Substitutions in an antibody Fv against a DUF2147 protein

The target is a DUF2147 domain-containing protein from Hyphomicrobiales: MATPRLAIASISLAFLAVASPARADSIDGKWCSEDGRRIVIDGAMGLWGQAGLRLTGEYLRYTYLFAMPAGEPEAGQRVEMRFRRADQRIAVKIGDGEPKLWQKCPPEVS

The starting Fv, numbered sequentially along each chain, is: VH: EVQLQQSGPVLVKPGASVKISCKASGYIFLFYATHWVRQSNGKSLEWIGRIEPIDGEISYKHNFKDKASLTVDKSSSTAYMELHSLTSEDSAVYYCAREGFDYWGQGTTLTVSS VL: QAVVTQESALTTSPGETVTLTCRSSTGAGLKGYYVNWVQEKPDHLFTGLIAGDFSRVPGVPARFSGSLIGDKAALTITGAQTEDEAIYFCALDDGPHVVFGGGTKLTVL

Folding the sequences together gives this model.
Amino acid sequence: MATPRLAIASISLAFLAVASPARADSIDGKWCSEDGRRIVIDGAMGLWGQAGLRLTGEYLRYTYLFAMPAGEPEAGQRVEMRFRRADQRIAVKIGDGEPKLWQKCPPEVS
Amino acid sequence: EVQLQQSGPVLVKPGASVKISCKASGYIFLFYATHWVRQSNGKSLEWIGRIEPIDGEISYKHNFKDKASLTVDKSSSTAYMELHSLTSEDSAVYYCAREGFDYWGQGTTLTVSS
Amino acid sequence: QAVVTQESALTTSPGETVTLTCRSSTGAGLKGYYVNWVQEKPDHLFTGLIAGDFSRVPGVPARFSGSLIGDKAALTITGAQTEDEAIYFCALDDGPHVVFGGGTKLTVL
Repeated sequence: MATPRLAIASISLAFLAVASPARADSIDGKWCSEDGRRIVIDGAMGLWGQAGLRLTGEYLRYTYLFAMPAGEPEAGQRVEMRFRRADQRIAVKIGDGEPKLWQKCPPEVS
Repeated sequence: EVQLQQSGPVLVKPGASVKISCKASGYIFLFYATHWVRQSNGKSLEWIGRIEPIDGEISYKHNFKDKASLTVDKSSSTAYMELHSLTSEDSAVYYCAREGFDYWGQGTTLTVSS
Repeated sequence: QAVVTQESALTTSPGETVTLTCRSSTGAGLKGYYVNWVQEKPDHLFTGLIAGDFSRVPGVPARFSGSLIGDKAALTITGAQTEDEAIYFCALDDGPHVVFGGGTKLTVL
């Protein structure tokens, strides 16, 4: 007595990515403050400071949100960042502090 | 909740100047440019200019450079547009909008009449 | 100085899919622009629909979507409703400057 069983074929749906317009602008990149702070943003992944402490933030193309890492005076405070398309800088707000501008890090030279 | 609250309607004579305010709330004001747009009878929108509140950087449409002056008051999260040397052709509804045009003020009706 | 062209008027019916387009007069198409979509309802009620990254503004119904089709930006309403009768503007934003299209009057019968 053989019962035929239907094999459920797994259908892999390839998502057809709709090509977005070529937009060079996002919050991704290496960002430096005037007081010597630094972050590298690559999507949700962030690398904080000179040591490159790994963190995961809330990433949208123009915004990045994370908690200030341990070892900073503002540890645990909310950090909000937004990319300014007009001049290629980011606005950065730490906790309840006044927003300040950060720019692209200078090229690494000795 | 993001809100942009504009000052009330204005009736003035030709040659006057007026200042329209746009009070922002519900977002980090210094993170977003404020844009100014007008709509005249006939339904088209004209972009006037924008101001970046964090550093005061301004861009104008070329034909508005001598007509409009944009400022901000960071402490009150308020943007201002002053309009100069008004004529009847400047009668319109004037709007502020947040960068991205996602949120708009309610509009300020300006009537220039002799 | 770019000219932004939209259909002057379109008519659709409830439940139909309609696509509004927005195009720049420049030879480079939409390269270098963010495109924002805005709805105007009666009594000069302006609300944003689609941000420059093609995300919907919070609270905008899922039937609204933004995309690129060739050299044009497109606003698609999937399953139009009578309340979608409005004027729709696109705004082309190159960073410092913005140009609005002439607007499309959408009628839903």

All structures and binding effects here are computed, not measured.

Problem: Light-chain F54, in CDR-L2, rests against target P21. In what direction, if any, would F54W move predicted binding?

Solution: It stays about level, so the starting design remains the current lead. Tryptophan finds no steady partner, suggesting that the P21 contact matters little.

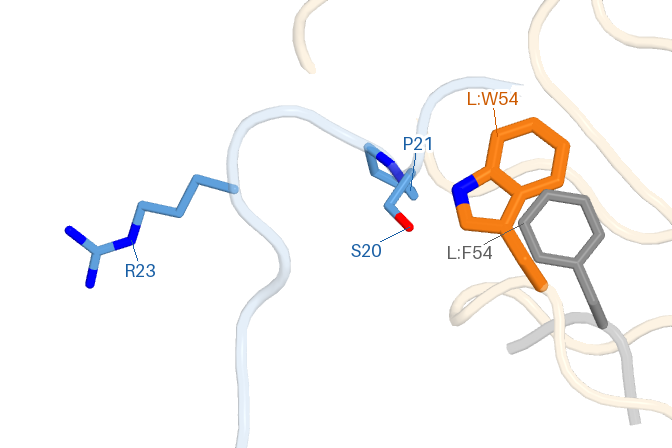
Light-chain F54W near target S20, P21 and R23, with the old side chain gray, the new one orange and target residues blue. The close-ups each come from a single predicted structure, whose polar contacts are dashed; the discussion ignores those that don't recur across predictions.

Problem: Light-chain Y34, in CDR-L1, touches target D25, Y62 and R85, hydrogen bonding to Y62 and the D25 backbone. Is Y34W tolerated without loss of predicted affinity?

Solution: Yes, predicted affinity even improves, and this mutant becomes the current lead. Tryptophan keeps the same neighbors without the hydrogen bonds, so its broader ring may simply fit better.

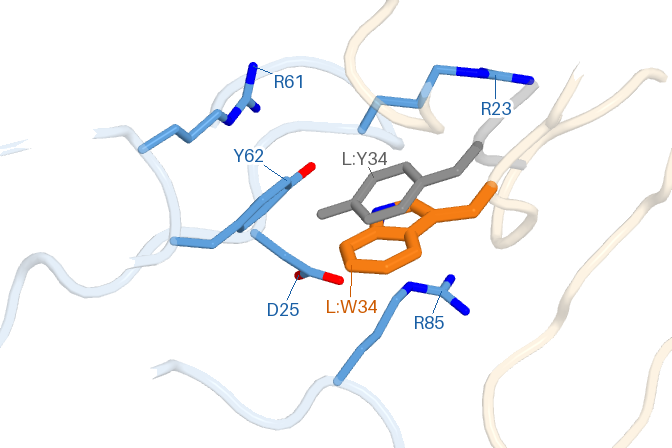
Light-chain Y34W near target D25, Y62 and R85.

Problem: Heavy-chain I54, in CDR-H2, nestles against target A91, P99, K100 and L101. Should I expect I54S to boost binding?

Solution: No, expect a steep decline. The mutant yields no reliable model of the complex. Small, polar serine probably cannot cover this largely nonpolar patch.

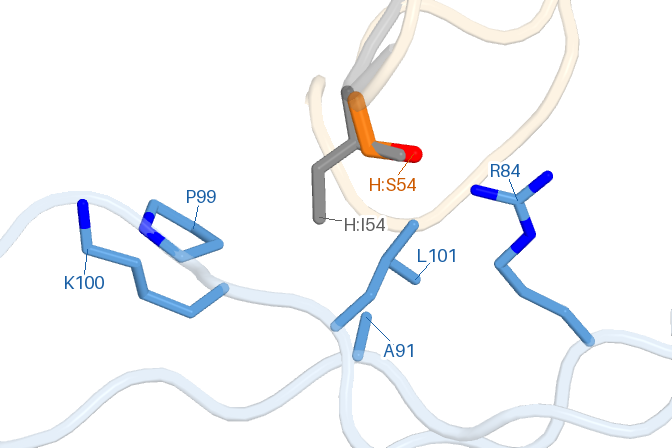
Heavy-chain I54S, overlaid on the earlier pose, near target A91, P99, K100 and L101.

Problem: Light-chain D94, in CDR-L3, grazes target R85. Which way would D94R move predicted binding?

Solution: Downward. Arginine also just grazes R85, while heavy-chain E52 loses its packing and E57 its salt bridge with target R84. Positive charge may be unwelcome beside these arginines.

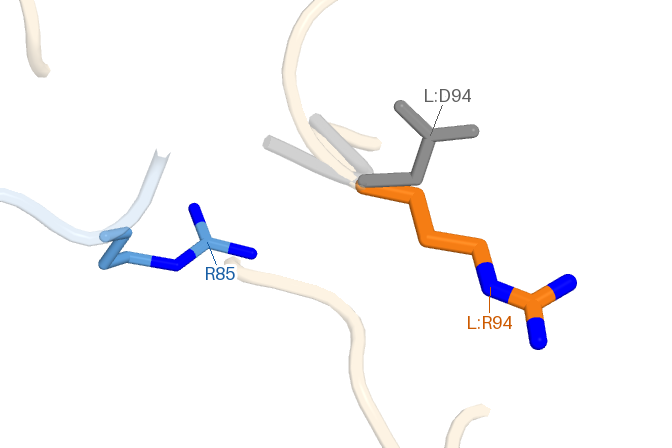
Light-chain D94R near target R85.

Problem: Light-chain W34 touches target D25, Y62 and R85, and light-chain D94 brushes R85. Are W34S and D94N tolerated together?

Solution: Yes, with predicted affinity about unchanged, and the current lead stays. Serine retains only R85, asparagine still brushes it, and light-chain D53 leaves target Y62. The thinner contacts do not explain the tie, though a ring at 34 seems dispensable in this combination.

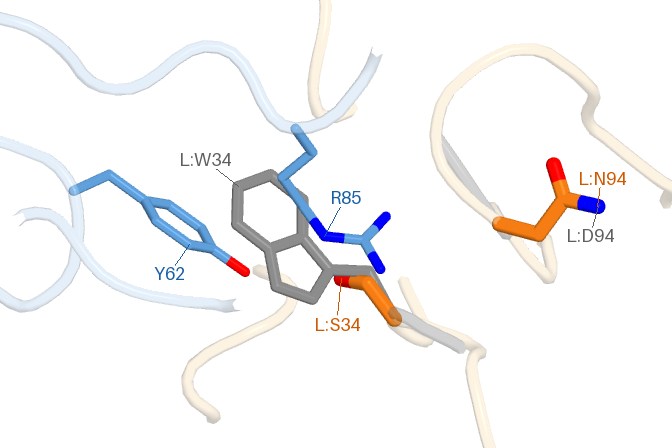
Light-chain W34S and D94N near target Y62 and R85, with the old binder overlaid on the new pose.

Problem: Light-chain D93, in CDR-L3, makes a backbone hydrogen bond with target R85. Should I expect D93Y to strengthen binding?

Solution: No, expect a decline. Tyrosine hardly reaches R85 and the bond disappears, perhaps because a bulky, neutral ring suits the spot less than a small acid.

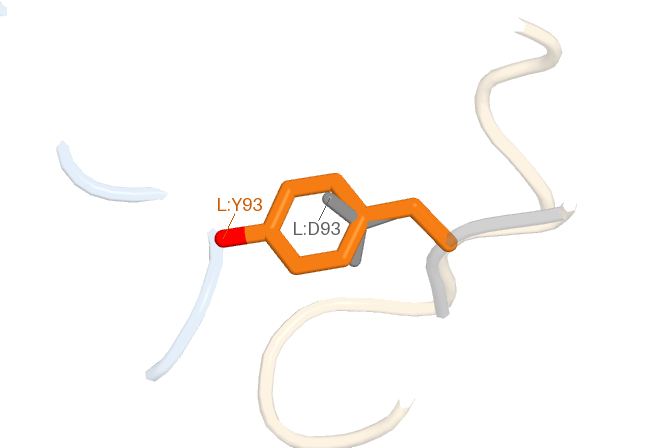
Light-chain D93Y, with the old binder overlaid on the new pose.

Problem: Heavy-chain F31, in CDR-H1, lies across target strand residues E80, M81, R82, A91 and K93 and loop residue P99, with a backbone hydrogen bond to R82. Where would F31R take predicted binding?

Solution: Sharply downward. The pose shifts, and arginine bonds with target E58 and T63. The backbone bond survives, but heavy-chain I28, L30 and Y32 lose their packing. New contacts apparently cannot replace a flat ring seated on the strands.

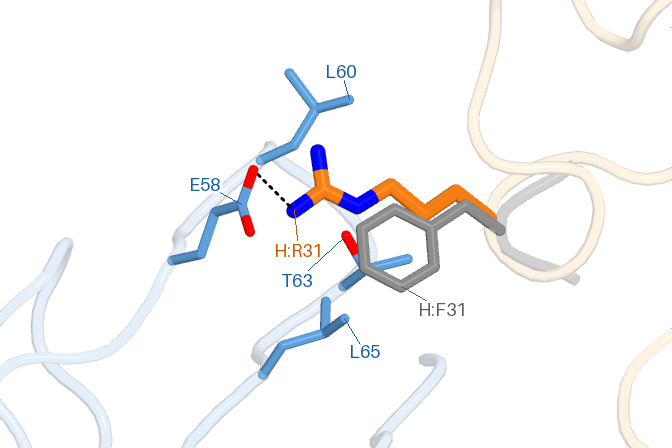
Heavy-chain F31R near target E58 and T63, with the old binder overlaid on the new pose.

Problem: Heavy-chain L30, in CDR-H1, leans on target E98 and P99. Is L30I tolerated?

Solution: No, predicted affinity falls heavily, and no dependable pose emerges. Isoleucine is just as large, so its branching next to the backbone may be the trouble.

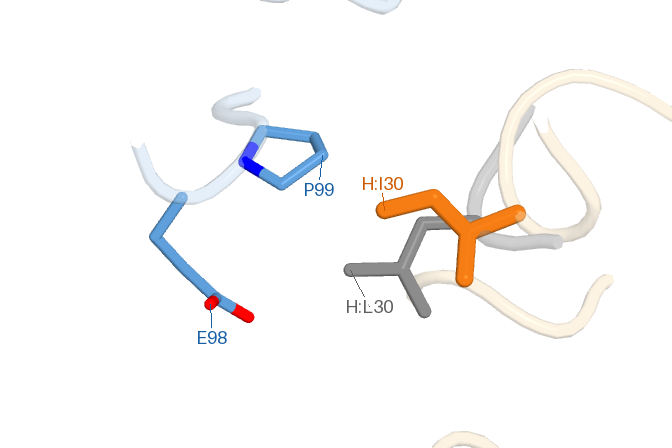
Heavy-chain L30I near target E98 and P99.

Problem: Heavy-chain L30 meets target E98 and P99, while light-chain Y33, in CDR-L1, skims target R85. Should I expect a boost from heavy-chain L30V with light-chain Y33E?

Solution: No, expect a large drop. Valine keeps only P99, and glutamate still just skims R85. Valine branches like isoleucine, which fits the previous result, but Y33E may share the blame.

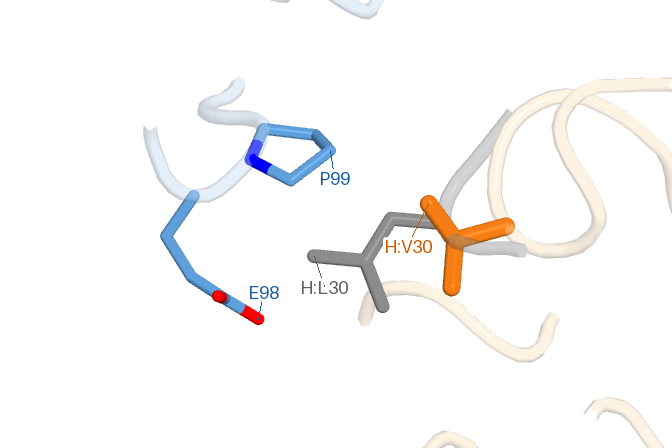
Heavy-chain L30V near target E98 and P99.

Problem: Heavy-chain E57, in CDR-H2, forms a salt bridge with target R84 but sits near the like-charged target D87. In what direction would E57L move predicted binding?

Solution: Upward, making this mutant the current lead. Leucine gives up the bridge and rests against D87. Relief from repulsion probably outweighs the loss, especially as other heavy-chain acids already pair with R84.

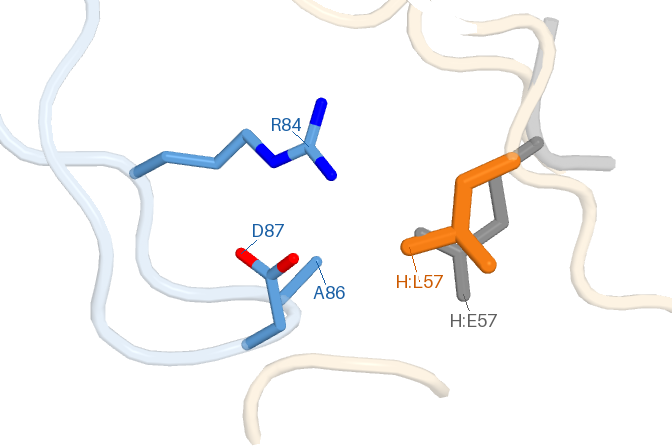
Heavy-chain E57L near target R84, A86 and D87.

Problem: Heavy-chain I54 now touches target P99 and L101, while light-chain K31, in CDR-L1, has no steady partner. Are heavy-chain I54L and light-chain K31G tolerated together?

Solution: Yes, predicted affinity is about the same, and neither is carried forward. Leucine keeps both contacts and glycine makes none, though heavy-chain L30 loses target E98. A similar hydrophobic side chain seems sufficient at 54.

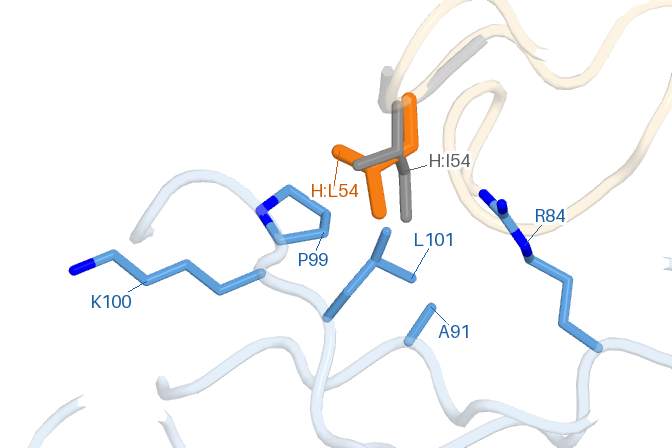
Heavy-chain I54L near target P99 and L101.

Problem: Heavy-chain E52, in CDR-H2, lies along target R84 and forms a salt bridge with it, while light-chain P96, in CDR-L3, grazes target A86. Should I expect heavy-chain E52Y with light-chain P96I to boost binding?

Solution: Yes, a boost is predicted, and both join the current lead. Tyrosine covers R84 and A86, isoleucine still only grazes A86, and light-chain W34 gains target F83. An aromatic ring against arginine is a plausible benefit, but neither substitution is tested alone.

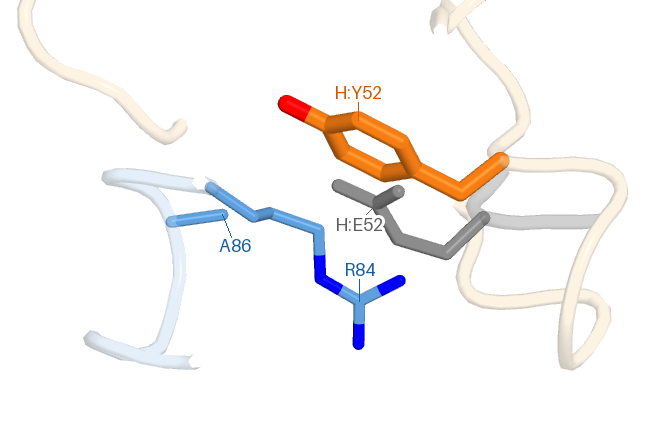
Heavy-chain E52Y near target R84 and A86.

Problem: Heavy-chain E99, in CDR-H3, now has only faint contact with target R82, its salt-bridge partner at the start. Which way would E99K move predicted binding?

Solution: Far downward, with no trustworthy pose. Lysine beside arginine probably turns attraction into repulsion.

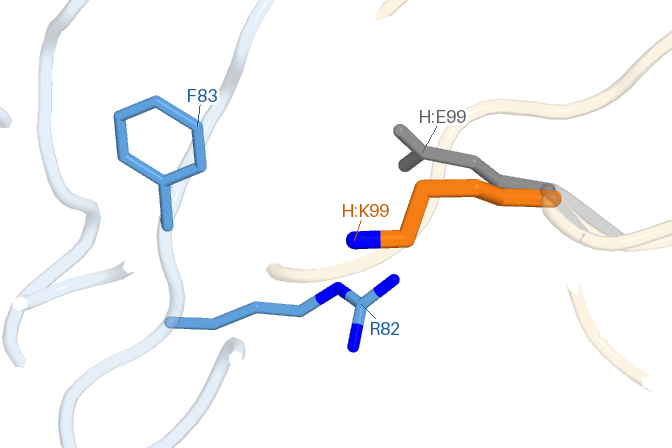
Heavy-chain E99K, overlaid on the earlier pose, near target R82 and F83.

Problem: Heavy-chain F31 spans target E80 through R82, A91 through K93, and P99, while light-chain F54 now lacks a steady partner. Are heavy-chain F31V and light-chain F54A tolerated together?

Solution: No, predicted affinity drops. Valine keeps only A91 and P99 and loses the backbone bond to R82, while alanine touches nothing steadily. Target E98, F83 and Y62 also lose contacts. The missing ring at 31 is the likelier cause, though it is not isolated.

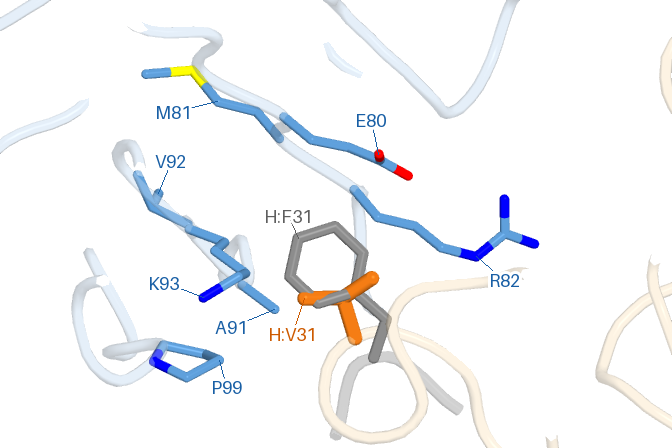
Heavy-chain F31V near target E80, R82, A91, K93 and P99.

Problem: Heavy-chain I54 touches target P99, K100 and L101. Heavy-chain D55 forms a salt bridge with target R84, touches L101 and sits near D87. Should I expect I54L with D55Q to improve binding?

Solution: No, expect a large decline. Leucine keeps its neighbors and adds a backbone bond to R84, while glutamine trades the bridge for a hydrogen bond to target R89. Heavy-chain F31 and K74 lose their bonds to target R82 and E98. Since I54L is tolerated in an earlier mutant, suspicion falls on losing the charge at 55.

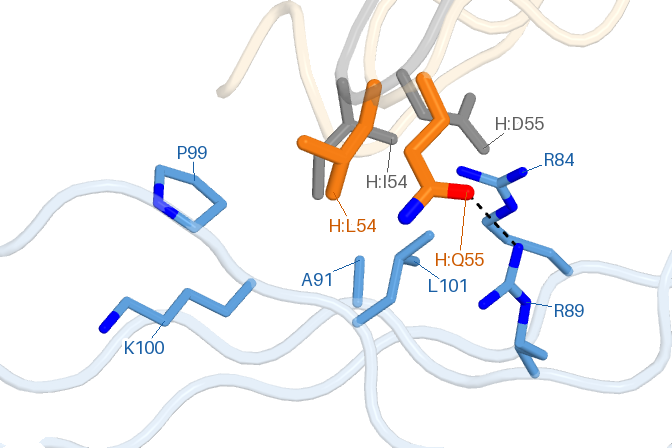
Heavy-chain I54L and D55Q near target R84, R89, P99 and L101.

Problem: Heavy-chain E99 lightly brushes target R82. In what direction would E99N move predicted binding?

Solution: Steeply downward. Asparagine has no steady contact, and R82 gains a hydrogen bond from heavy-chain Y32 but loses its backbone bond with heavy-chain F31. With neutral and positive replacements both faring badly, the negative charge itself seems important.

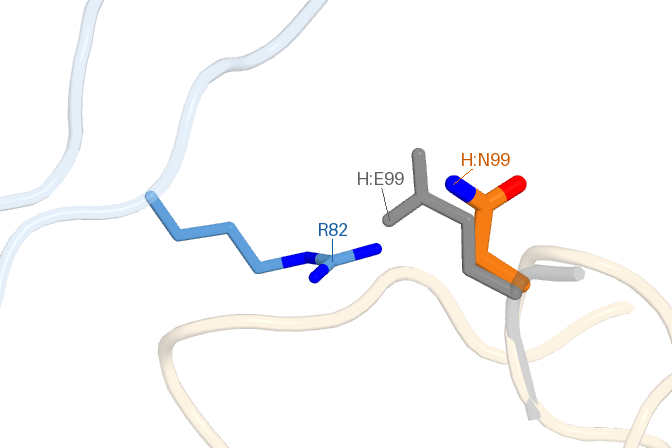
Heavy-chain E99N near target R82.

Problem: Heavy-chain Y32, in CDR-H1, rests on target R82, and light-chain D53, in CDR-L2, meets target R61 and Y62. Are heavy-chain Y32H and light-chain D53T tolerated together?

Solution: No, some predicted affinity is lost. Histidine keeps R82, but threonine has no steady contact and light-chain W34 leaves target F83. Losing the acid near R61 may matter, although either substitution could be responsible.

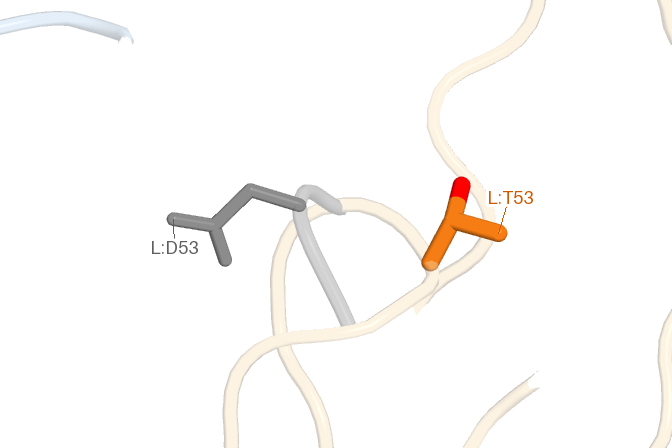
Light-chain D53T, with the old binder overlaid on the new pose.

The best design overall carries light-chain Y34W and P96I with heavy-chain E52Y and E57L. It is predicted to bind far better than the start, with a confidently modelled interface. Its sequence is: VH: EVQLQQSGPVLVKPGASVKISCKASGYIFLFYATHWVRQSNGKSLEWIGRIYPIDGLISYKHNFKDKASLTVDKSSSTAYMELHSLTSEDSAVYYCAREGFDYWGQGTTLTVSS VL: QAVVTQESALTTSPGETVTLTCRSSTGAGLKGYWVNWVQEKPDHLFTGLIAGDFSRVPGVPARFSGSLIGDKAALTITGAQTEDEAIYFCALDDGIHVVFGGGTKLTVL

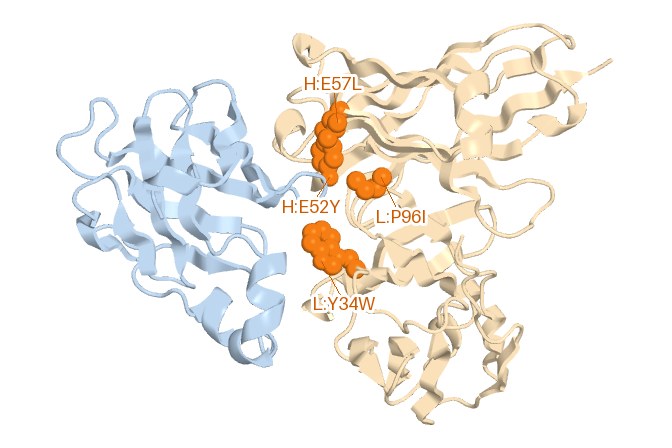
The final complex, with the target pale blue, the binder pale orange and the substituted side chains as orange spheres.

The predictions favor nonpolar coverage of the target's strands and P99 loop: phenylalanine at heavy-chain 31, leucine at 30, and isoleucine or leucine at 54. They favor acids at heavy-chain 99 and, less certainly, 55, facing target R82 and R84, but neutral leucine at 57, near target D87. Heavy-chain Y52 is favored alongside light-chain I96. On the light chain, tryptophan at 34 beats tyrosine against target Y62 and R85, while D93 and probably D53 are worth keeping.

The predictions argue against added positive charge near the target's arginines, branching next to the backbone at heavy-chain 30, a small polar residue at heavy-chain 54, and removing the ring at heavy-chain 31.